Target: Glyoxalase/fosfomycin resistance/dioxygenase domain-containing protein.

Target sequence: MKVRGVLTRIFLEPSRLNETVSFYEDLLGEKCALRFEYPEKGLELARIGTFLLIAGSADRVRPFENTRVTFLVDSMEDFEKFFRNHEASGASILDTPKEVPSGVNMRVKHPDGLVAEYVELTASDRA

Starting minibinder sequence: MTPEEEREAREEAAIIFLALFSPEDQARYERLARYGRDPGAGRDFLQEKFEEILRLVRAGREAMQ

Predicted complex (target, then binder):
């Protein structure tokens, strides 16, 4: 059972995107690794390090704001068992594991209230 | 593209796809397809969106080299 990566989603207005990209580039000492528009949702995305910036008007970002963190994992089965064993501590599985185009995903509420997505990728290699 | 680079691109595309097509969105497309008596159409649509995002990720990563 291993977490391979953690990404944080940041939602913001389009007018703030350029300056926010620059802020994270300066903070992390890394160049923006990816930036593109997704017009059918009215969004523009940028990734710097482990931060995924998602820019859109309030109406366009509201549906996504409830899930802020993605955990990339090596074994969905192990993590599902882990969260079921921690239900007494306040963890709850919001959406049980489901096949998606990219692999398998599960959505969980941590004991502290954090809602996070857990993803095992189809082509993932734990090595 | 090396195997490691391809894996990284697919991982990034997966994260972005899930950010843009929440589990609720995915379930909605699947329900609408079932309602229209074409139960595979929702999954096909979602697969097409993933492939579109993967193409955008690949191009964007190359552009940012």
């Amino acid at each position: 059972m291993k977490v391979r990566g953690v990404l944080t989603r940041i939602f913001l207005e389009p007018s703030r995107l350029n300056e926010t990209v620059s802020f994270y580039e300066d903070l992390l000492g890394e160049k923006c690794a990816l930036r593109f528009e997704y017009p059918e949702k009215g969004l523009e995305l940028a990734r710097i390090g482990t931060f995924l910036l998602i820019a859109g008007s309030a109406d366009r970002v509201r549906p996504f704001e409830n899930t802020r963190v993605t955990f990339l994992v090596d074994s969905m089965e192990d993590f599902e068992k882990f969260f079921r064993n921690h239900e007494a501590s306040g963890a709850s599985i919001l959406d049980t594991p489901k096949e998606v185009p990219s692999g398998v995903n599960m959505r969980v509420k941590h004991p502290d209230g954090l809602v996070a997505e857990y993803v095992e990728l189809t082509a993932s290699d734990r090595a | 593209m090396t195997p490691e680079e391809e894996r990284e691109a697919r991982e990034e595309a997966a994260i972005i796809f899930l950010a843009l097509f929440s589990p609720e969105d995915q379930a909605r497309y699947e329900r609408l397809a079932r309602y229209g008596r074409d139960p595979g159409a929702g999954r096909d649509f979602l697969q097409e969106k993933f492939e579109e995002i993967l193409r955008l990720v690949r191009a964007g990563r190359e552009a940012m080299q």

Nothing was measured in a lab: every structure was predicted, and each mutation's effect was judged from the computed interface.

Design 1. Predicted affinity following p.Glu30Trp/p.Arg61Phe, with the starting binder as parent, was maintained. In binder helix 2, Trp30 gave up the glutamate's salt bridge to target Lys98 and found no lasting partner. In helix 3, Phe61 removed a positive charge near target Arg47 and rested against target Leu34. The loss and gain may have cancelled, and neither mutation was kept.

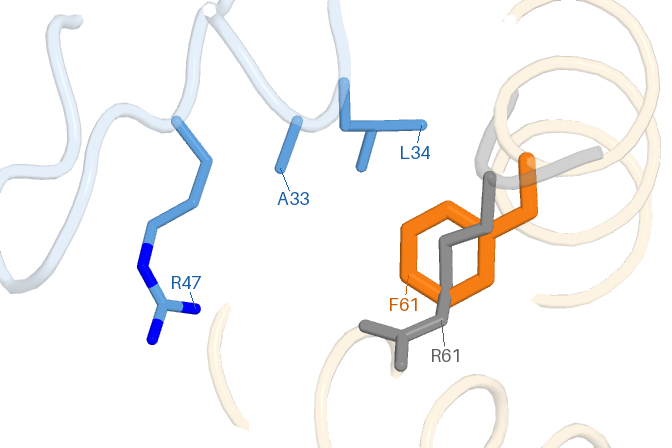
p.Arg61Phe near target Ala33, Leu34 and Arg47, with the old side chain gray, the new one orange and target residues blue. Each close-up shows one of several predicted models, with close polar atoms joined by dashes; some don't hold up in repeat predictions, and the text doesn't count them.

Design 2 was the p.Leu18Phe/p.Arg61Lys variant. Predicted verdict: an equivalent binder. In binder helix 1, Phe18 kept the leucine's contacts with target Val100, Asn105 and Val119, left Glu117, and spread onto Ser102, Gly103 and Val104. Binder Lys61 only grazed target Ala33 and Leu34. Losses nearby, including binder Ala19 against target Arg9, may have offset the ring's wider reach. The parent stayed.

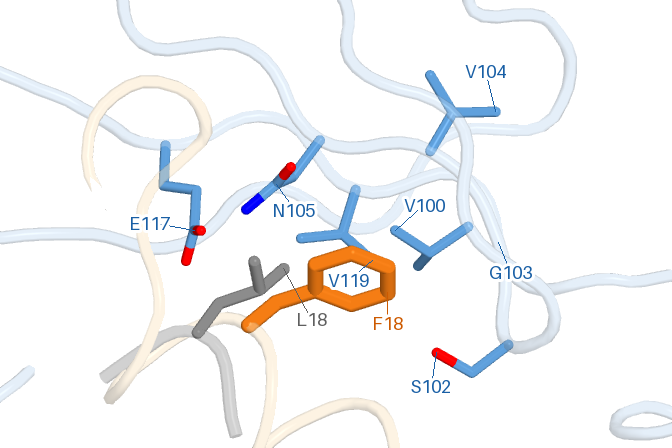
p.Leu18Phe with target Val100, Ser102, Asn105 and Val119.

Design 3. Here is what p.Asp25Glu did to the binder: it raised predicted affinity. Both the old and new side chains, in helix 2, formed a salt bridge with target Lys41, so the contacts alone did not explain the gain. Glutamate's extra methylene may have allowed a more comfortable pairing. This design became the parent.

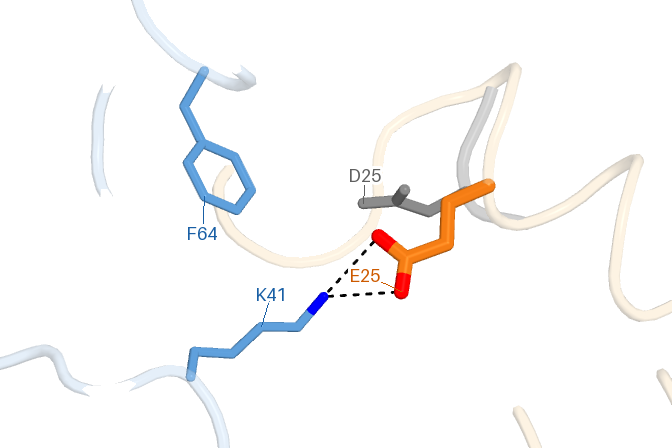
p.Asp25Glu beside target Lys41 and Phe64.

Design 4. Modelled affinity following p.Leu18Trp/p.Leu20Ser, with the new parent as reference, decreased. Binder Trp18 reached target Lys98 but left Val119. Binder Ser20, also in helix 1, preserved the contact with target Tyr38 and the backbone hydrogen bond to Lys41. An awkwardly large indole or the loss of leucine's hydrophobic surface could have been responsible.

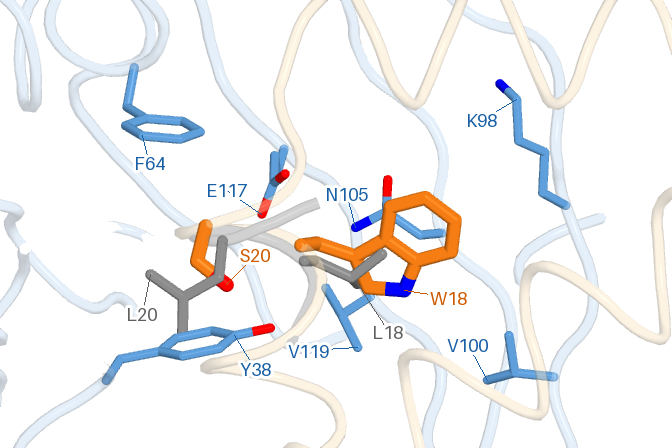
p.Leu18Trp/p.Leu20Ser among target Tyr38, Lys98, Val100, Asn105 and Val119.

Design 5 was the p.Ile16Val/p.Ala27Val variant. Computed verdict: an impaired binder. Ile16 in binder helix 1 had lain against target Phe36, Leu45 and Leu52, and the shorter valine no longer reached Leu52. Val27 in binder helix 2 made fuller contact with target Lys98. Poorer filling of the hydrophobic patch was a plausible cause, though neither mutation was tried alone.

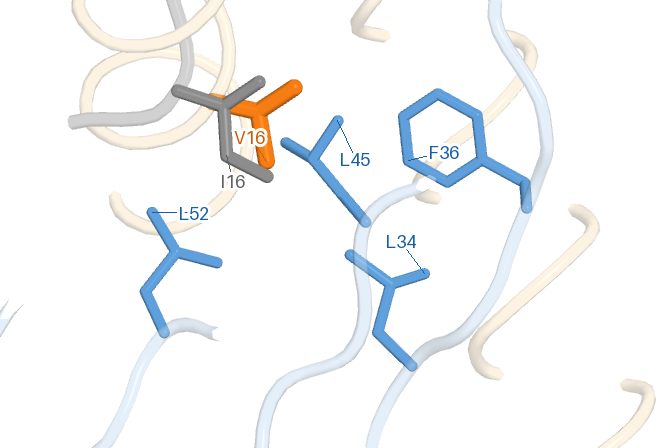
p.Ile16Val facing target Leu34, Phe36, Leu45 and Leu52.

Design 6. What p.Glu52Lys did was lower the expected affinity. Glu52 in binder helix 3 had sat close to the like charge of target Glu40, and lysine turned that pairing into a salt bridge. The contacts therefore did not explain the decline. An exposed salt bridge often contributes little, because both charges are already well solvated.

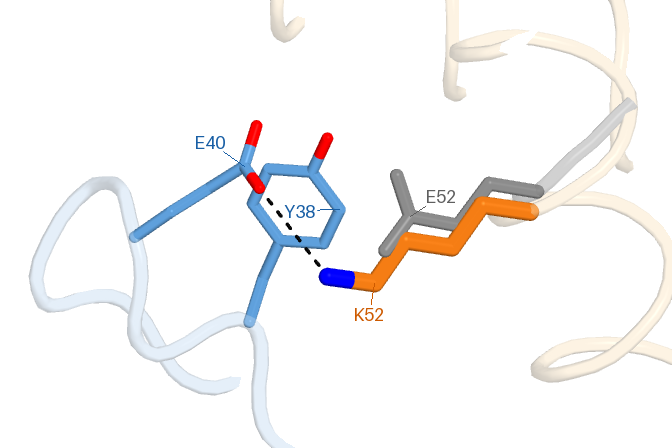
p.Glu52Lys next to target Tyr38 and Glu40.

Design 7. Relative to the parent, predicted affinity following p.Ala14Ser/p.Glu52His fell. Ser14 in binder helix 1 turned a glancing contact with target Ser102 into a hydrogen bond. Binder His52 removed the negative charge near target Glu40 but scarcely met the surface, and binder Met64 lost target Leu34. The apparently better polar chemistry did not pay off, and the cause remained unclear.

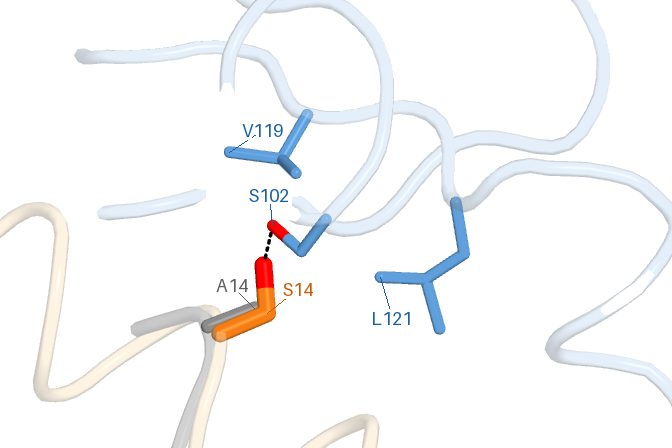
p.Ala14Ser with target Ser102, Val119 and Leu121.

Design 8 was the p.Lys49Leu variant. Modelled verdict: an equivalent binder. Lys49 in binder helix 3 had formed a salt bridge with target Glu40, whereas leucine merely brushed target Tyr38. The bridge seemed dispensable, although a new backbone hydrogen bond between binder Gly60 and target Arg35 may have compensated. The mutation was not kept.

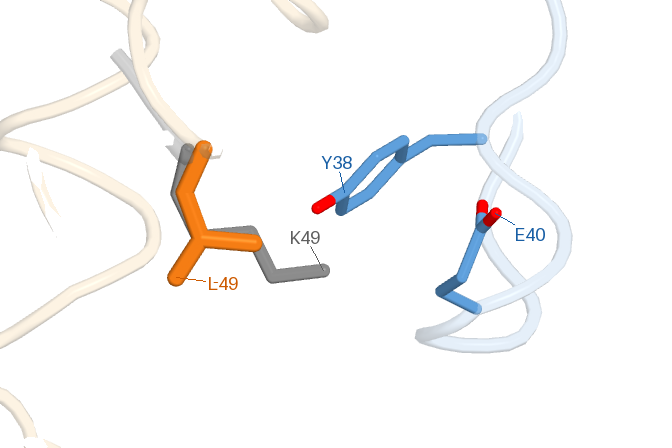
p.Lys49Leu near target Tyr38 and Glu40.

Design 9. Here is what p.Ile16Trp/p.Glu24Thr did: it raised computed affinity. Binder Trp16 retained target Phe36, Leu45 and Leu52 and extended to Ala46 and Ile54, suggesting that the indole filled this hydrophobic strand surface better. Thr24 in binder helix 2 had no persistent contact, shedding both a repulsion from target Asp95 and a salt bridge with target Arg107. Either mutation could have contributed, and both passed into the new parent.

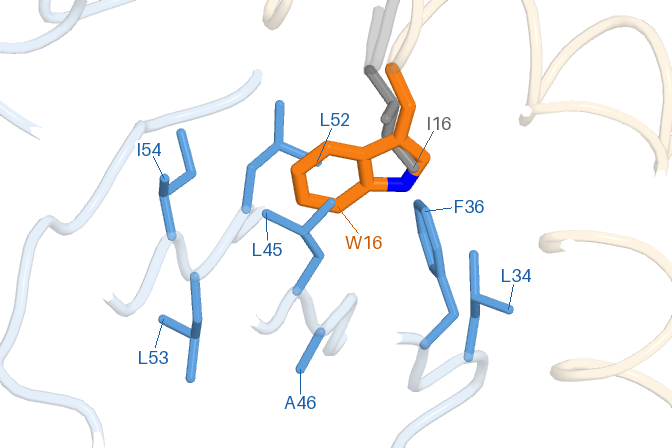
p.Ile16Trp among target Phe36, Leu45, Ala46, Leu52 and Ile54.

Design 10. Expected affinity following p.Phe50Thr/p.Glu52Tyr decreased against that parent. Phe50 in binder helix 3 had covered target loop residues Pro101 and Ser102, which threonine hardly reached. Binder Tyr52 still leaned on target Tyr38 but lacked the hydrogen bond that Glu52 made to it in this parent. Either loss may have outweighed relief of the repulsion from target Glu40.

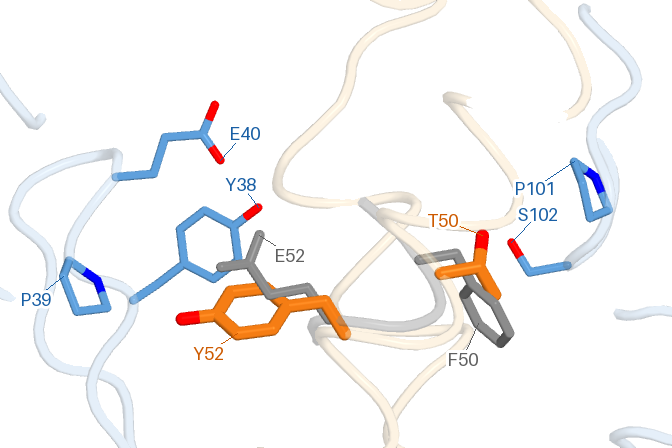
p.Phe50Thr/p.Glu52Tyr with target Tyr38, Glu40, Pro101 and Ser102.

Design 11 was the p.Phe17Met/p.Thr24Ala variant. Predicted verdict: a greatly improved binder. Met17 in binder helix 1 kept the phenylalanine's contact with target Pro101 but not Val100, while binder position 24 remained without a stable partner. Binder Trp16 gained target Arg47, and binder Leu18 gained target Ser102 and Leu121. Flexible methionine may have let helix 1 settle differently, and alanine may have stabilized helix 2. The pair was carried forward as the parent.

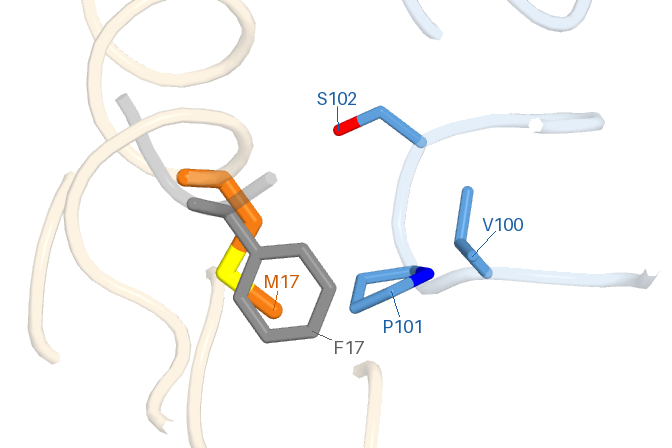
p.Phe17Met beside target Val100, Pro101 and Ser102.

Design 12. What p.Glu11Asp/p.Met17Phe did was lower modelled affinity sharply. The binder shifted on the target, with its Phe17 meeting target Val100 instead of Pro101. Asp11 in binder helix 1 lay against target Leu121, where glutamate had only skimmed Asp125 and Arg126. Binder Trp16 and Leu18 lost their newly acquired contacts. This fitted a role for methionine without separating it from the aspartate's effect.

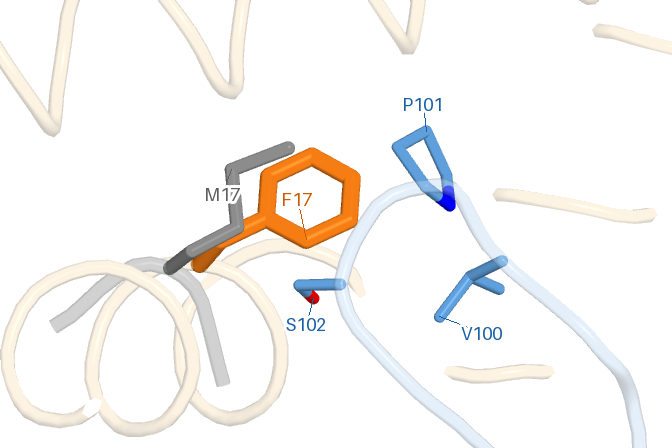
p.Met17Phe alongside target Val100, Pro101 and Ser102.

Design 13. Computed affinity following p.Met17Phe/p.Glu52Lys dropped far below the parent's. Binder Phe17 touched target Val100 and Pro101, and binder Lys52 exchanged the hydrogen bond to target Tyr38 for a salt bridge with Glu40. Once more, binder Trp16 lost target Arg47 and binder Leu18 lost target Ser102. The repetition pointed toward phenylalanine, but the lysine had already been unfavorable alone in an earlier parent.

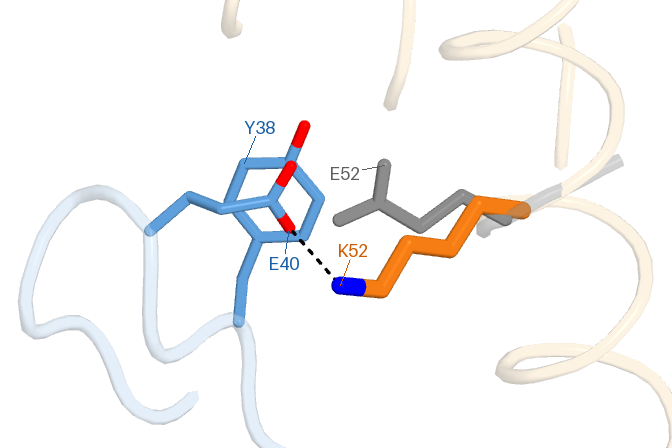
p.Glu52Lys with target Tyr38 and Glu40.

Design 14 was the p.Leu18Tyr variant. Predicted verdict: an impaired binder. Tyrosine left the leucine's site on target Ser102, Val119 and Leu121 for Lys98, Val100, Asn105 and Glu117. The backbone hydrogen bond from binder Leu20 to target Lys41 also disappeared. The ring probably fitted the leucine's site poorly, and no design with an aromatic residue here had beaten its parent.

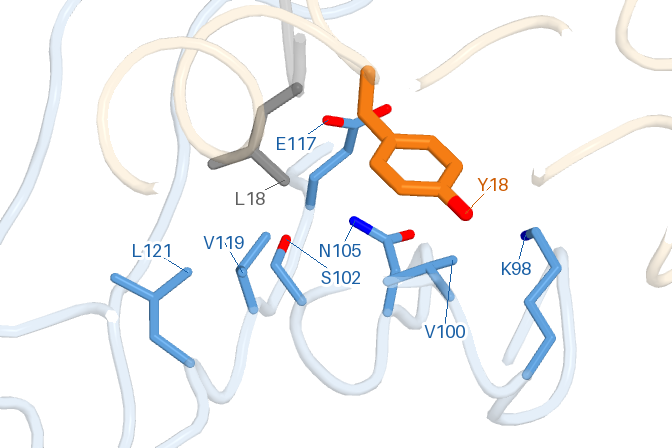
p.Leu18Tyr among target Lys98, Val100, Asn105, Val119 and Leu121.

Design 15. Here is what p.Glu11Asp/p.Lys49Leu did: it greatly lowered expected affinity. The binder could not be placed reliably, so its new contacts could not be read. In the parent, binder Glu11 barely reached the target and binder Lys49 had no lasting partner, which left the drop unexplained. The earlier tolerance of Leu49 cast suspicion on Asp11, a poorer helix former, but that result came from another parent.

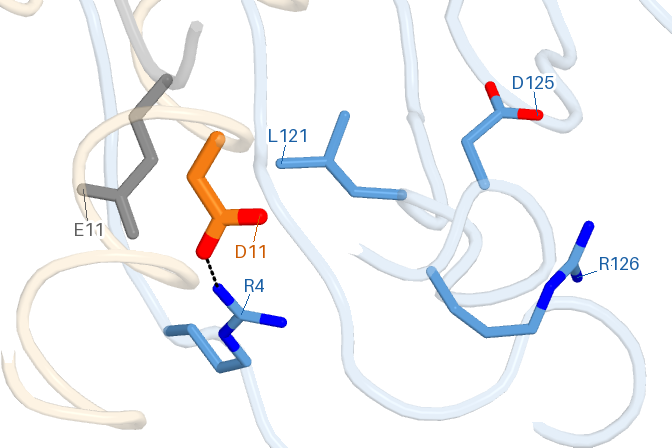
p.Glu11Asp with target Arg4, Leu121, Asp125 and Arg126.

Design 16. Predicted affinity following p.Ala19Asp, with the parent as reference, decreased steeply. Ala19 in binder helix 1 had rested against target Arg9. Aspartate formed a salt bridge with that arginine, but also pressed on target Ile54 and approached the like charge of target Glu117. Confining a carboxylate between hydrophobic and acidic neighbors probably cost more than the bridge returned.

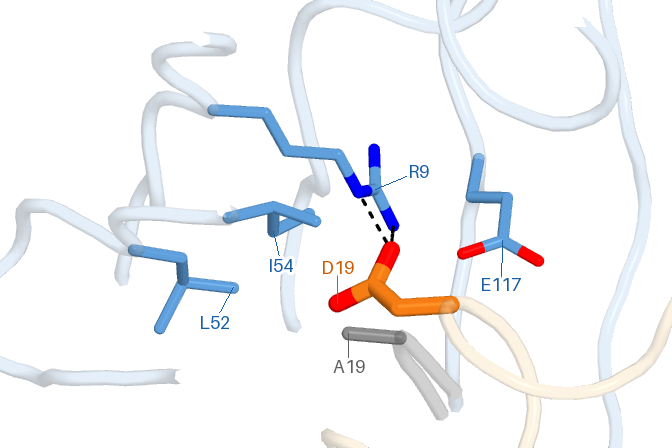
p.Ala19Asp near target Arg9, Leu52, Ile54 and Glu117.

Design 17 was the p.Trp16Ile variant. Computed verdict: a severely impaired binder. Isoleucine held on to target Phe36 and Leu45 but lost Ala46, Arg47 and Leu52, and binder Leu18 came away from target Ser102 and Leu121. This single reversion isolated the value of tryptophan in this parent, probably through both its own broad contact and the seating of helix 1.

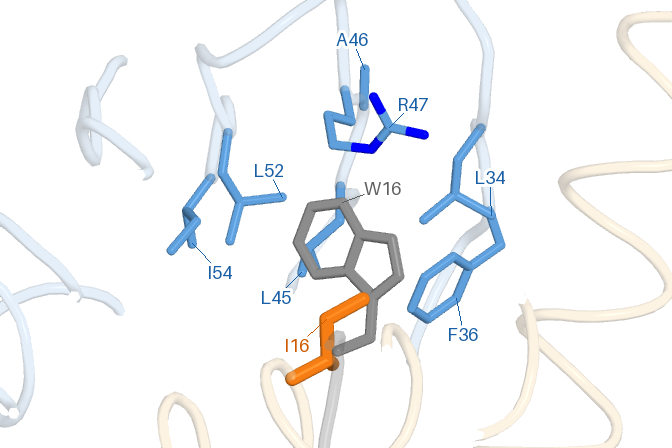
p.Trp16Ile facing target Phe36, Leu45, Ala46, Arg47 and Leu52.

Design 18. What p.Trp16Ile/p.Glu52Lys did was leave predicted affinity about unchanged. Binder Ile16 again reached only target Phe36 and Leu45, and binder Lys52 lost the glutamate's hold on target Tyr38 without finding another partner. These contacts did not explain why mutations that were unfavorable separately were tolerated together. The binder had shifted, so their effects may depend on its placement. The parent was retained.

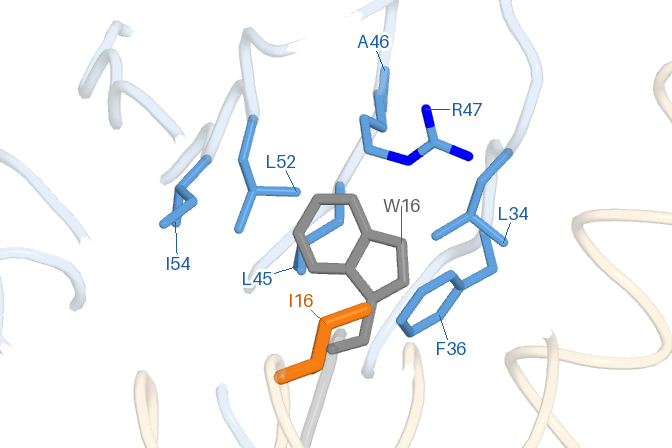
p.Trp16Ile with target Leu34, Phe36, Leu45 and Leu52.

Design 19. Modelled affinity following p.Glu12Met/p.Glu30Lys fell far below the parent's. Met12 in binder helix 1 kept target Leu34 but lost the salt bridge to Arg47. Binder Lys30 gained a hydrogen bond to target Asn105 and contact with Val100, yet replaced the salt bridge to Lys98 with a meeting of like charges. Losing both bridges plausibly drove the decline, though their shares were unresolved.

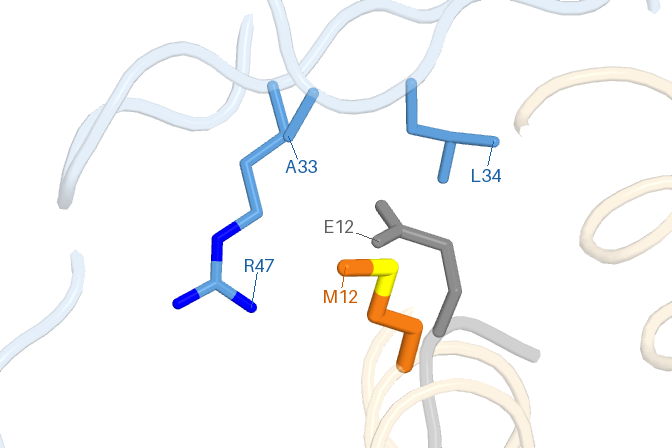
p.Glu12Met beside target Ala33, Leu34 and Arg47.

The best overall was design 11, carrying p.Ile16Trp/p.Phe17Met/p.Glu24Ala/p.Asp25Glu relative to the start. Its interface was modelled with confidence, and it was predicted to bind far better than the starting minibinder.

Final sequence: MTPEEEREAREEAAIWMLALFSPAEQARYERLARYGRDPGAGRDFLQEKFEEILRLVRAGREAMQ

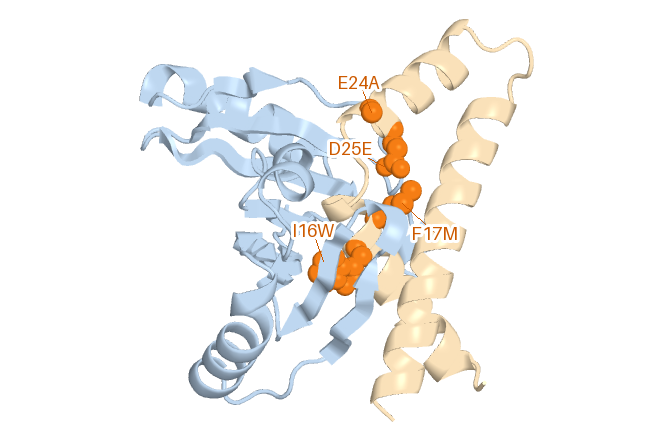
The whole final complex, with the target pale blue, the binder pale orange and side chains that differ from the start as orange spheres.

Taken together, the predictions favored a binder whose helix 1 laid well-fitted hydrophobic side chains on the target's strands and the loop around target Pro101. Binder position 16 was best served by tryptophan, spanning target Phe36, Leu45, Ala46, Arg47 and Leu52, although isoleucine was tolerated alongside binder Lys52 in a shifted arrangement. Leucine suited binder position 18, against target Val119 and Leu121, and small, uncharged alanine suited position 19, against target Arg9. Binder Met17 on target Pro101 appeared preferable to phenylalanine, but was never varied alone.

Around that core, the predictions favored glutamate over aspartate at binder position 25, opposite target Lys41, and retaining binder Glu52, which hydrogen-bonded to target Tyr38 despite the nearby acid. Paired mutations gave weaker support for binder Glu12 and Glu30, opposite target Arg47 and Lys98. The changes to avoid in the binder were aspartate at 19, tyrosine at 18, shrinking 16 on its own and, less certainly, aspartate at 11. A new salt bridge was not enough to raise predicted affinity, and the fit of the surrounding residues seemed to matter more.